User: How can a small protein grip a site where greasy side chains lie among acidic ones, along a helix and a neighbouring strand? The target is a polymerase beta nucleotidyltransferase domain-containing protein from the TACK group, and the design is a 72-residue minibinder.

Target sequence: MSGSMDMAKLEFKYRRLSAEQKLKLLKRLRGRLVSVSGVVFAYVHGSFVERKSFRDVDVAVWIRNLGESFHYTVDFCAELEVEMDVPVDVQVLNGAPLPFKHYIFTRGKLLFSKDENLRLRLVDEVVRQYMDLKLLKLFCS

Starting binder: MGMVERLKEKGISSKEILEFLKIAKEINKDLSLSFAELKEQLEERLEETDFDEEKKENFQEEVFRKIDKQAQ

The predicted pose of the binder on its target:
Amino acid sequence: MSGSMDMAKLEFKYRRLSAEQKLKLLKRLRGRLVSVSGVVFAYVHGSFVERKSFRDVDVAVWIRNLGESFHYTVDFCAELEVEMDVPVDVQVLNGAPLPFKHYIFTRGKLLFSKDENLRLRLVDEVVRQYMDLKLLKLFCS
Amino acid sequence: MGMVERLKEKGISSKEILEFLKIAKEINKDLSLSFAELKEQLEERLEETDFDEEKKENFQEEVFRKIDKQAQ
Repeated sequence: MSGSMDMAKLEFKYRRLSAEQKLKLLKRLRGRLVSVSGVVFAYVHGSFVERKSFRDVDVAVWIRNLGESFHYTVDFCAELEVEMDVPVDVQVLNGAPLPFKHYIFTRGKLLFSKDENLRLRLVDEVVRQYMDLKLLKLFCS
Repeated sequence: MGMVERLKEKGISSKEILEFLKIAKEINKDLSLSFAELKEQLEERLEETDFDEEKKENFQEEVFRKIDKQAQ
């Protein structure tokens, strides 16, 4: 319970948008992200997808060049937040922990994909890896 | 809460944030840098500026938080 003692603070920062406003925001976000040649596919996730109200827009991107990860998570993220006029967080999926990749691929909302064959292979790989991890935990309990 | 929103809450203006981001962009052009080297270069480059020291520290903290989160 102590980890959730600031519930009023969290609710204070939540935003509510109509379905129409959310759709417009998603369309703008998709258009901006699809224009970046270094982004192969992108998801939105978190409270924006799962709830009526949200704190920020959480974006996960798969990028062509992992060496550009800092650019996407810092520079691009901040620019996107300014342009969208809502809080935005950008995470790079390429090197993310397995549980996060699994969460994105199973609970996230796909914005676009420029290489659907790659995306589907990655989803299959991550789901299999996550299943293996879960099976191992069952045998060791 | 986004990075820009947190920096604004600490009194850093949109103009100042954009100026700090120009520095980060220049460092990010070198794709051979490790995360540790990126942190070091950011500290070095910000030290060369006349910006308020507390604002520099707050910007660095936000950038390092992003780097650390991504490097997990």

Expert: It has to cover the nonpolar surface while leaving the charges with water or a polar partner. All structures and binding changes here are predictions, not measurements. Each trial is compared with the parent, the best design so far.

User: Does M1G give stronger binding than the starting design?

Expert: Yes, stronger binding is predicted, and M1G is carried forward. Methionine at the binder's tip only grazes target R55 and D56, whereas glycine makes a backbone hydrogen bond to target D89. Losing the side chain may let the terminus settle there. Binder E9 also gains a salt bridge with target K13, and binder E5 escapes the like charge of target E81.

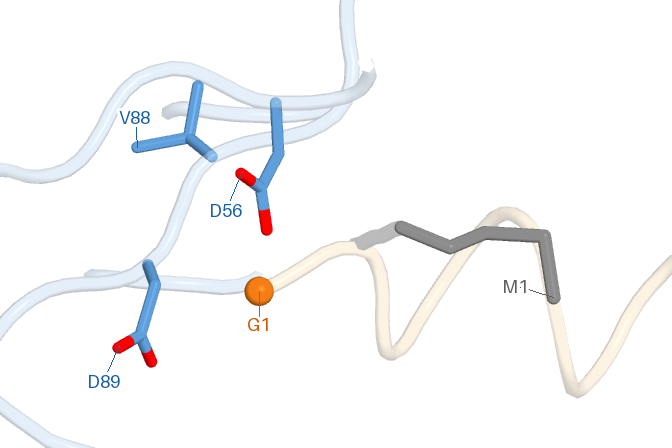
M1G near target D56, V88 and D89, with the old binder overlaid on the new pose, the old side chain gray, the new residue orange and target residues blue. Each close-up shows one of several predicted models, with close polar atoms joined by dashes; the description keeps to bonds found in a majority of the models.

User: Does the E5W variant bind more tightly than the parent?

Expert: No, predicted binding is essentially unchanged, so E5 stays. In helix 1, tryptophan keeps the backbone hydrogen bond to target E81 and the contact with P87, and adds V86. The binder's E9 salt bridge disappears, perhaps offsetting that gain.

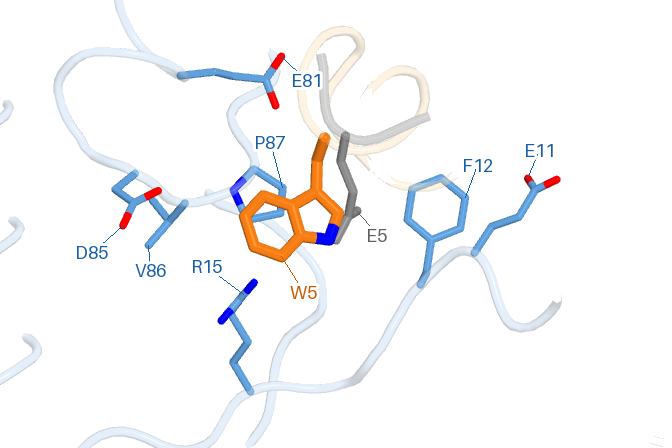
E5W beside target E81, V86 and P87.

User: Is the F35W variant a stronger binder or a weaker one?

Expert: Neither; it is modelled as about equivalent, and the parent stands. Tryptophan in helix 3 rests against target F70, which phenylalanine only brushes. However, binder N28 loses its hydrogen bond to target D75, and binder E9 its salt bridge, so the changes may cancel.

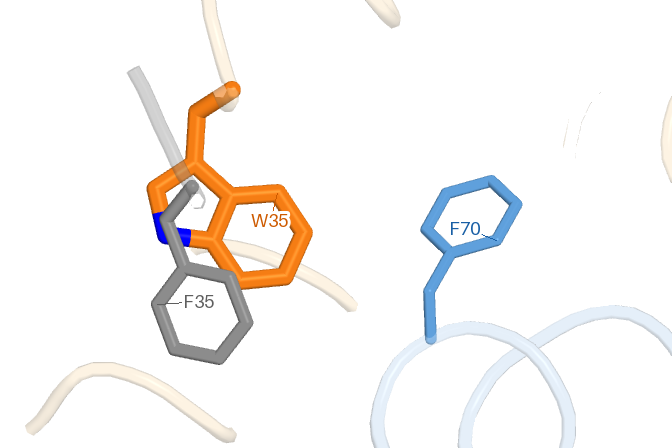
F35W with target F70.

User: Does K66I disrupt association with the target?

Expert: Yes, predicted association suffers badly, so K66 stays. This helix 4 lysine lies against target V74 and forms a salt bridge with target D89. Isoleucine offers hydrocarbon but no charge, a plausible cause, although the variant cannot be placed reliably on the target.

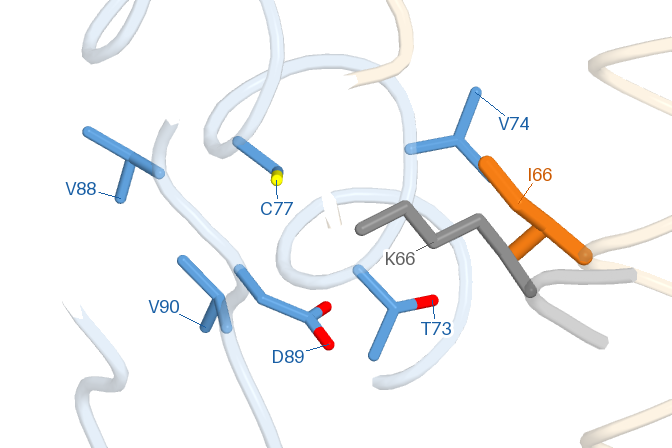
K66I among target T73, V74, C77 and D89.

User: Does K69H strengthen binding?

Expert: No, computed binding weakens, and K69 is retained. Also in helix 4, this lysine pairs with target D89 and touches Q91. Histidine, shorter and mostly neutral, holds neither. Binder Q70 also loses its contact with target T73 and its hydrogen bond to the V92 backbone, which may add to the cost.

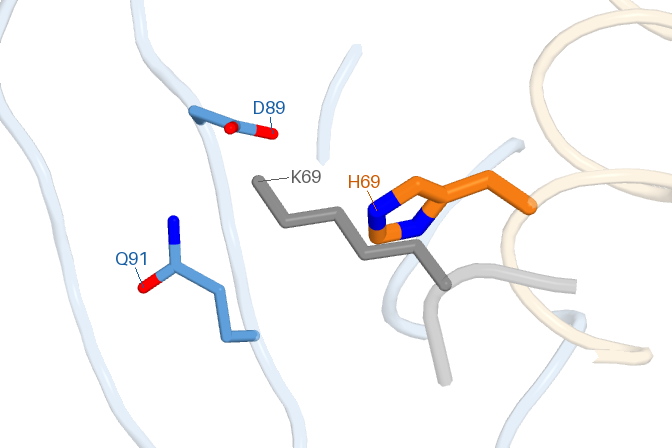
K69H with target D89 and Q91.

User: Does the A24F variant hold the target more tightly?

Expert: Yes, it is predicted to bind more tightly and becomes the parent. Alanine in helix 2 scarcely reaches target F70 and D75, while phenylalanine lies against V74 and D75, probably filling spare room. The pose shifts too: among other changes, binder M3 meets target A78 and binder K8 pairs with target D85, so the benefit may extend beyond the ring.

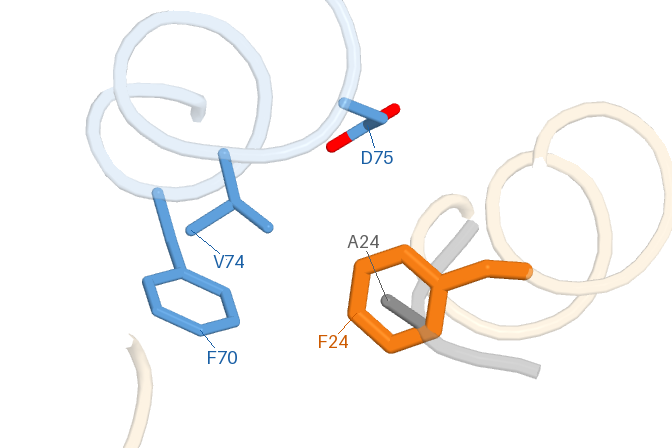
A24F beside target F70, V74 and D75.

User: Which describes the I17T variant, stronger or weaker?

Expert: Stronger, by prediction, and I17T is kept. Isoleucine in helix 2 only skims target V82, and threonine has no lasting contact, so local contacts do not explain the gain. Elsewhere, binder M3 and V63 settle on target V74, and M3 regains a backbone hydrogen bond to target E81, while some contacts gained with A24F vanish. The substitution may act by reseating the binder.

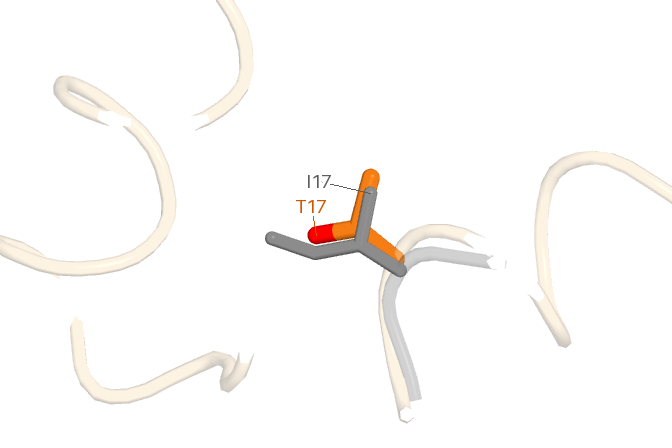
I17T with the old binder overlaid on the new pose and no target residue near enough to draw.

User: Does Q70A disrupt association?

Expert: Yes, modelled association weakens, so Q70 stays. The helix 4 glutamine touches target T73 and V92 and hydrogen-bonds to the V92 backbone. Alanine contacts only target F70, apparently a poor exchange for a polar link to the strand.

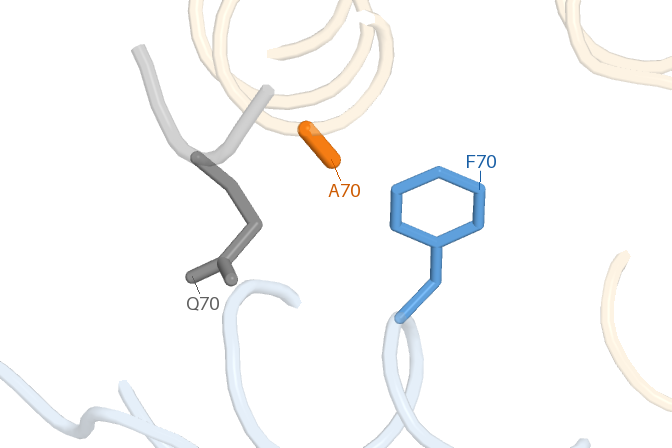
Q70A near target F70, with the old binder overlaid on the new pose.

User: Does V4R bring stronger binding?

Expert: No, predicted binding falls sharply, and V4 remains. This helix 1 valine nestles against target A78, E81 and V82, with a backbone hydrogen bond to E81. The arginine variant yields no trustworthy arrangement. A long, charged side chain probably fits this largely nonpolar spot poorly, despite the acids nearby.

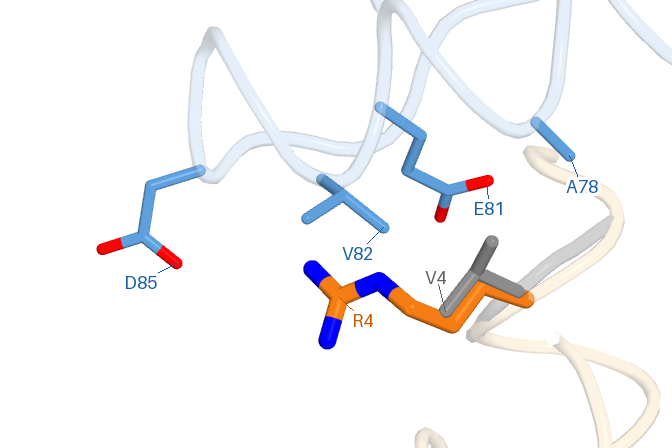
V4R among target A78, E81, V82 and D85.

User: Does the L38I variant bind more tightly?

Expert: No, binding is expected to be weaker, so L38 stays. Both side chains reach target F70 from helix 3, but with isoleucine, binder I67 leaves target V74 and binder Q70 loses its hydrogen bond to the strand. Branching closer to the backbone may disturb how the helices sit.

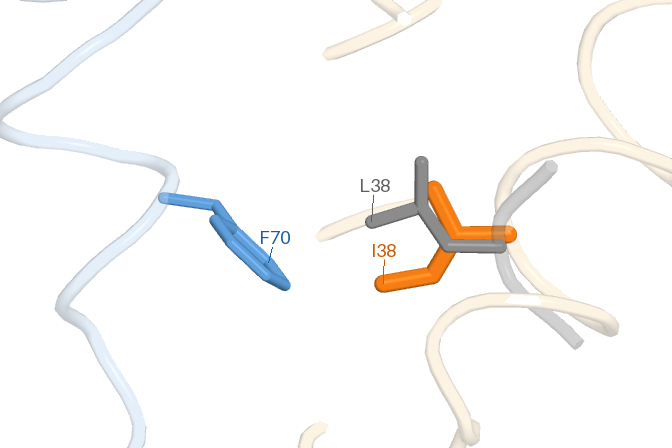
L38I with target F70.

User: Is the L31G variant stronger or weaker than the parent?

Expert: Weaker in the prediction, so the parent stands. The loop leucine leans on target E68, whereas glycine only grazes G67. Other contacts hold, suggesting that lost packing or a looser loop is responsible.

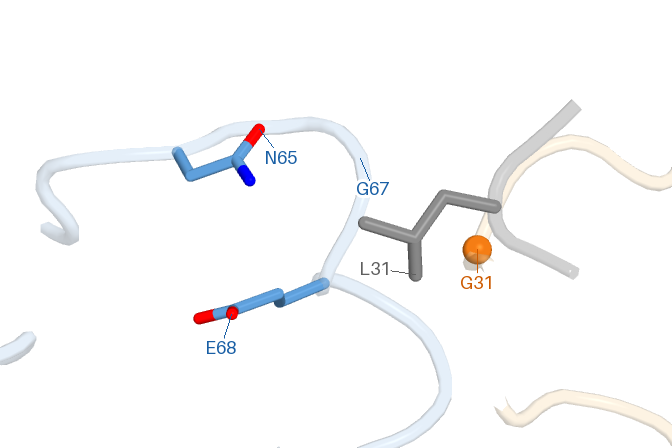
L31G near target N65, G67 and E68.

User: Do L31G and F35A together disrupt association?

Expert: No, predicted association improves, and both are carried forward. G31 again gives up target E68, but alanine in helix 3 sits against target F70, which phenylalanine hardly reaches. Binder Q70 also meets that ring, though binder M3 and I67 leave target V74. Since L31G alone loses against the same parent, F35A makes the difference in this setting, perhaps by allowing a closer approach. F35A by itself is untested.

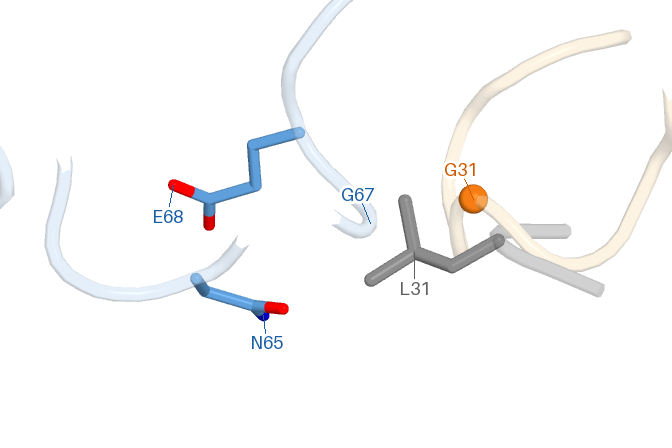
L31G from the paired substitutions, near target N65, G67 and E68.

User: Does Q70Y produce stronger binding?

Expert: No, computed binding roughly matches the parent, which keeps Q70. Glutamine contacts target F70, T73 and V92; tyrosine contacts T73 and Q91, and moves the hydrogen bond from the backbone of V92 to that of V90. Binder F24 and A35 lose target F70. Alongside Q70A, this suggests that reaching the strand backbone matters more than the exact partner.

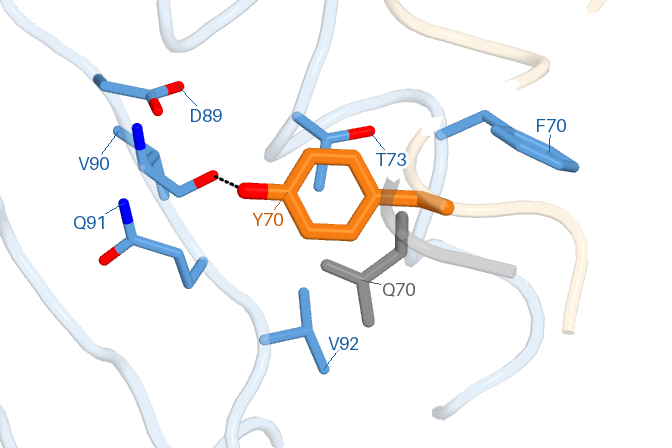
Q70Y among target F70, T73, V90, Q91 and V92.

User: Does the V4K variant bind more tightly?

Expert: No, it is predicted to bind far more weakly, so V4 stays. Valine's fit against target A78, E81 and V82 gives way to a complex too uncertain to interpret. As with arginine, length and charge seem unsuitable here, though these trials cannot separate the two.

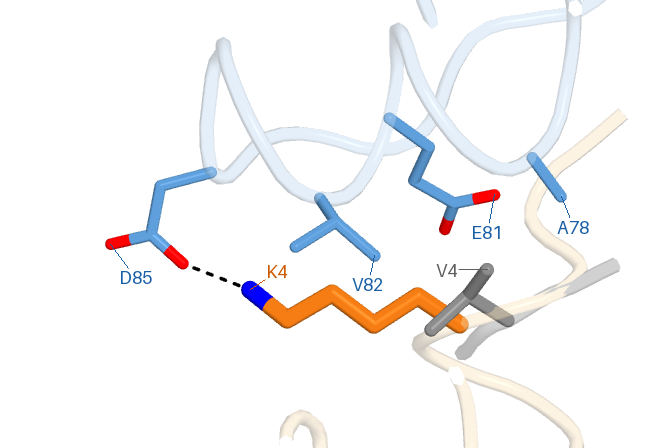
V4K among target A78, E81, V82 and D85.

User: Does combining G2T and E19V make a stronger binder or a weaker one?

Expert: A weaker one, as modelled, and neither is kept. Glycine near the binder's terminus has only glancing contacts; threonine hydrogen-bonds to target E81 and presses on E81 and P87. But binder M3 and V4 lose their backbone hydrogen bonds to that glutamate, V4 leaves target V82, and binder E5 nears the glutamate's like charge. Position 19 in helix 2 has no stable target contact either way. Threonine may displace a better arrangement, but E19V could contribute.

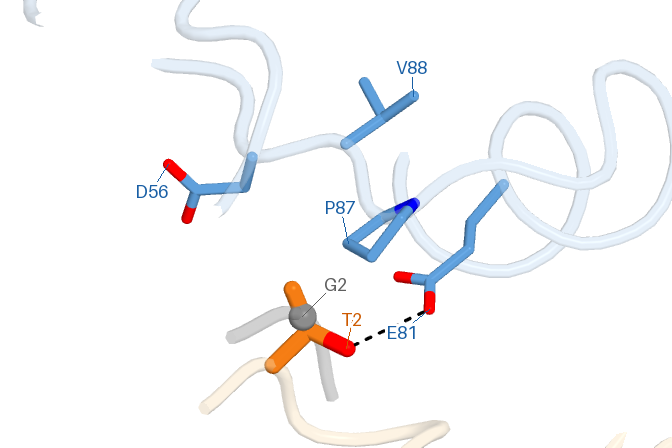
G2T beside target D56, E81, P87 and V88.

User: Does F24I disrupt association?

Expert: Yes, predicted association weakens, so F24 stays. The helix 2 ring spans target F70, V74 and D75, while isoleucine just brushes the latter two. Binder L21 gains target A78 and binder K66 a hydrogen bond to the target T73 backbone, evidently too little to compensate. With alanine also poorer here, reach and a broad face seem to matter.

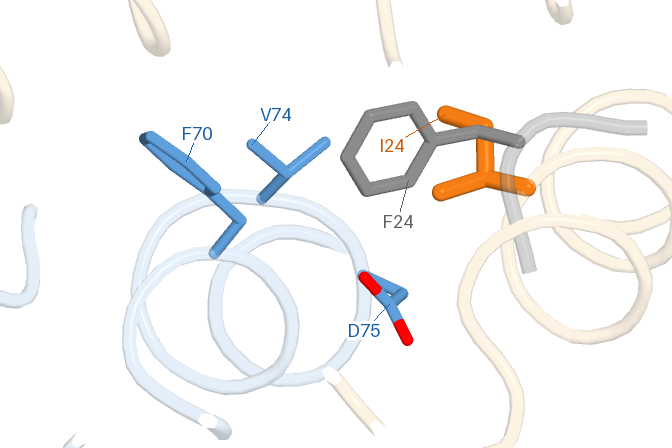
F24I beside target F70, V74 and D75.

User: Which design is best overall?

Expert: The one carrying M1G, I17T, A24F, L31G and F35A. Its predicted binding is far better than the starting design's, and its interface is modelled with confidence.

Final binder: GGMVERLKEKGISSKETLEFLKIFKEINKDGSLSAAELKEQLEERLEETDFDEEKKENFQEEVFRKIDKQAQ

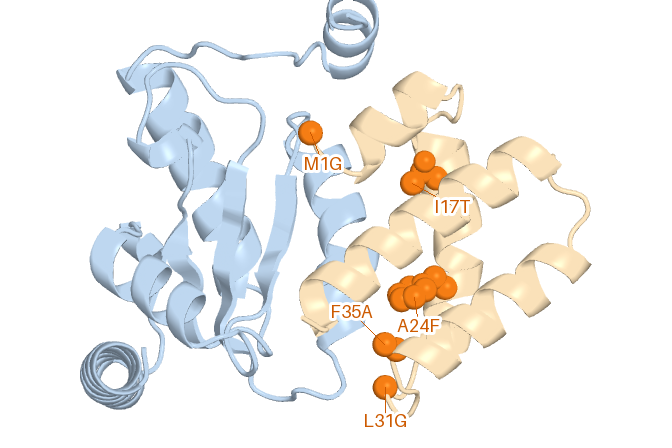
The whole final complex, with the target pale blue, the binder pale orange and side chains that differ from the start as orange spheres.

User: What does this target want from a binder?

Expert: The predictions favor nonpolar cover for the target helix around F70 and V74: an aromatic ring at binder position 24 and leucine at 38, alongside V63 and I67. They favor compact valine at binder position 4, with the backbone of positions 3 to 5 bonded to target E81. Along the strand, they favor lysines at binder positions 66 and 69 pairing with target D89, and a side chain at 70, glutamine or tyrosine, that can hydrogen-bond to the target backbone.

They also favor binder G1, T17, and A35 together with G31. They disfavor long positive side chains at 4, isoleucine at 24, 38 or 66, histidine at 69, alanine at 70, L31G alone, and G2T paired with E19V.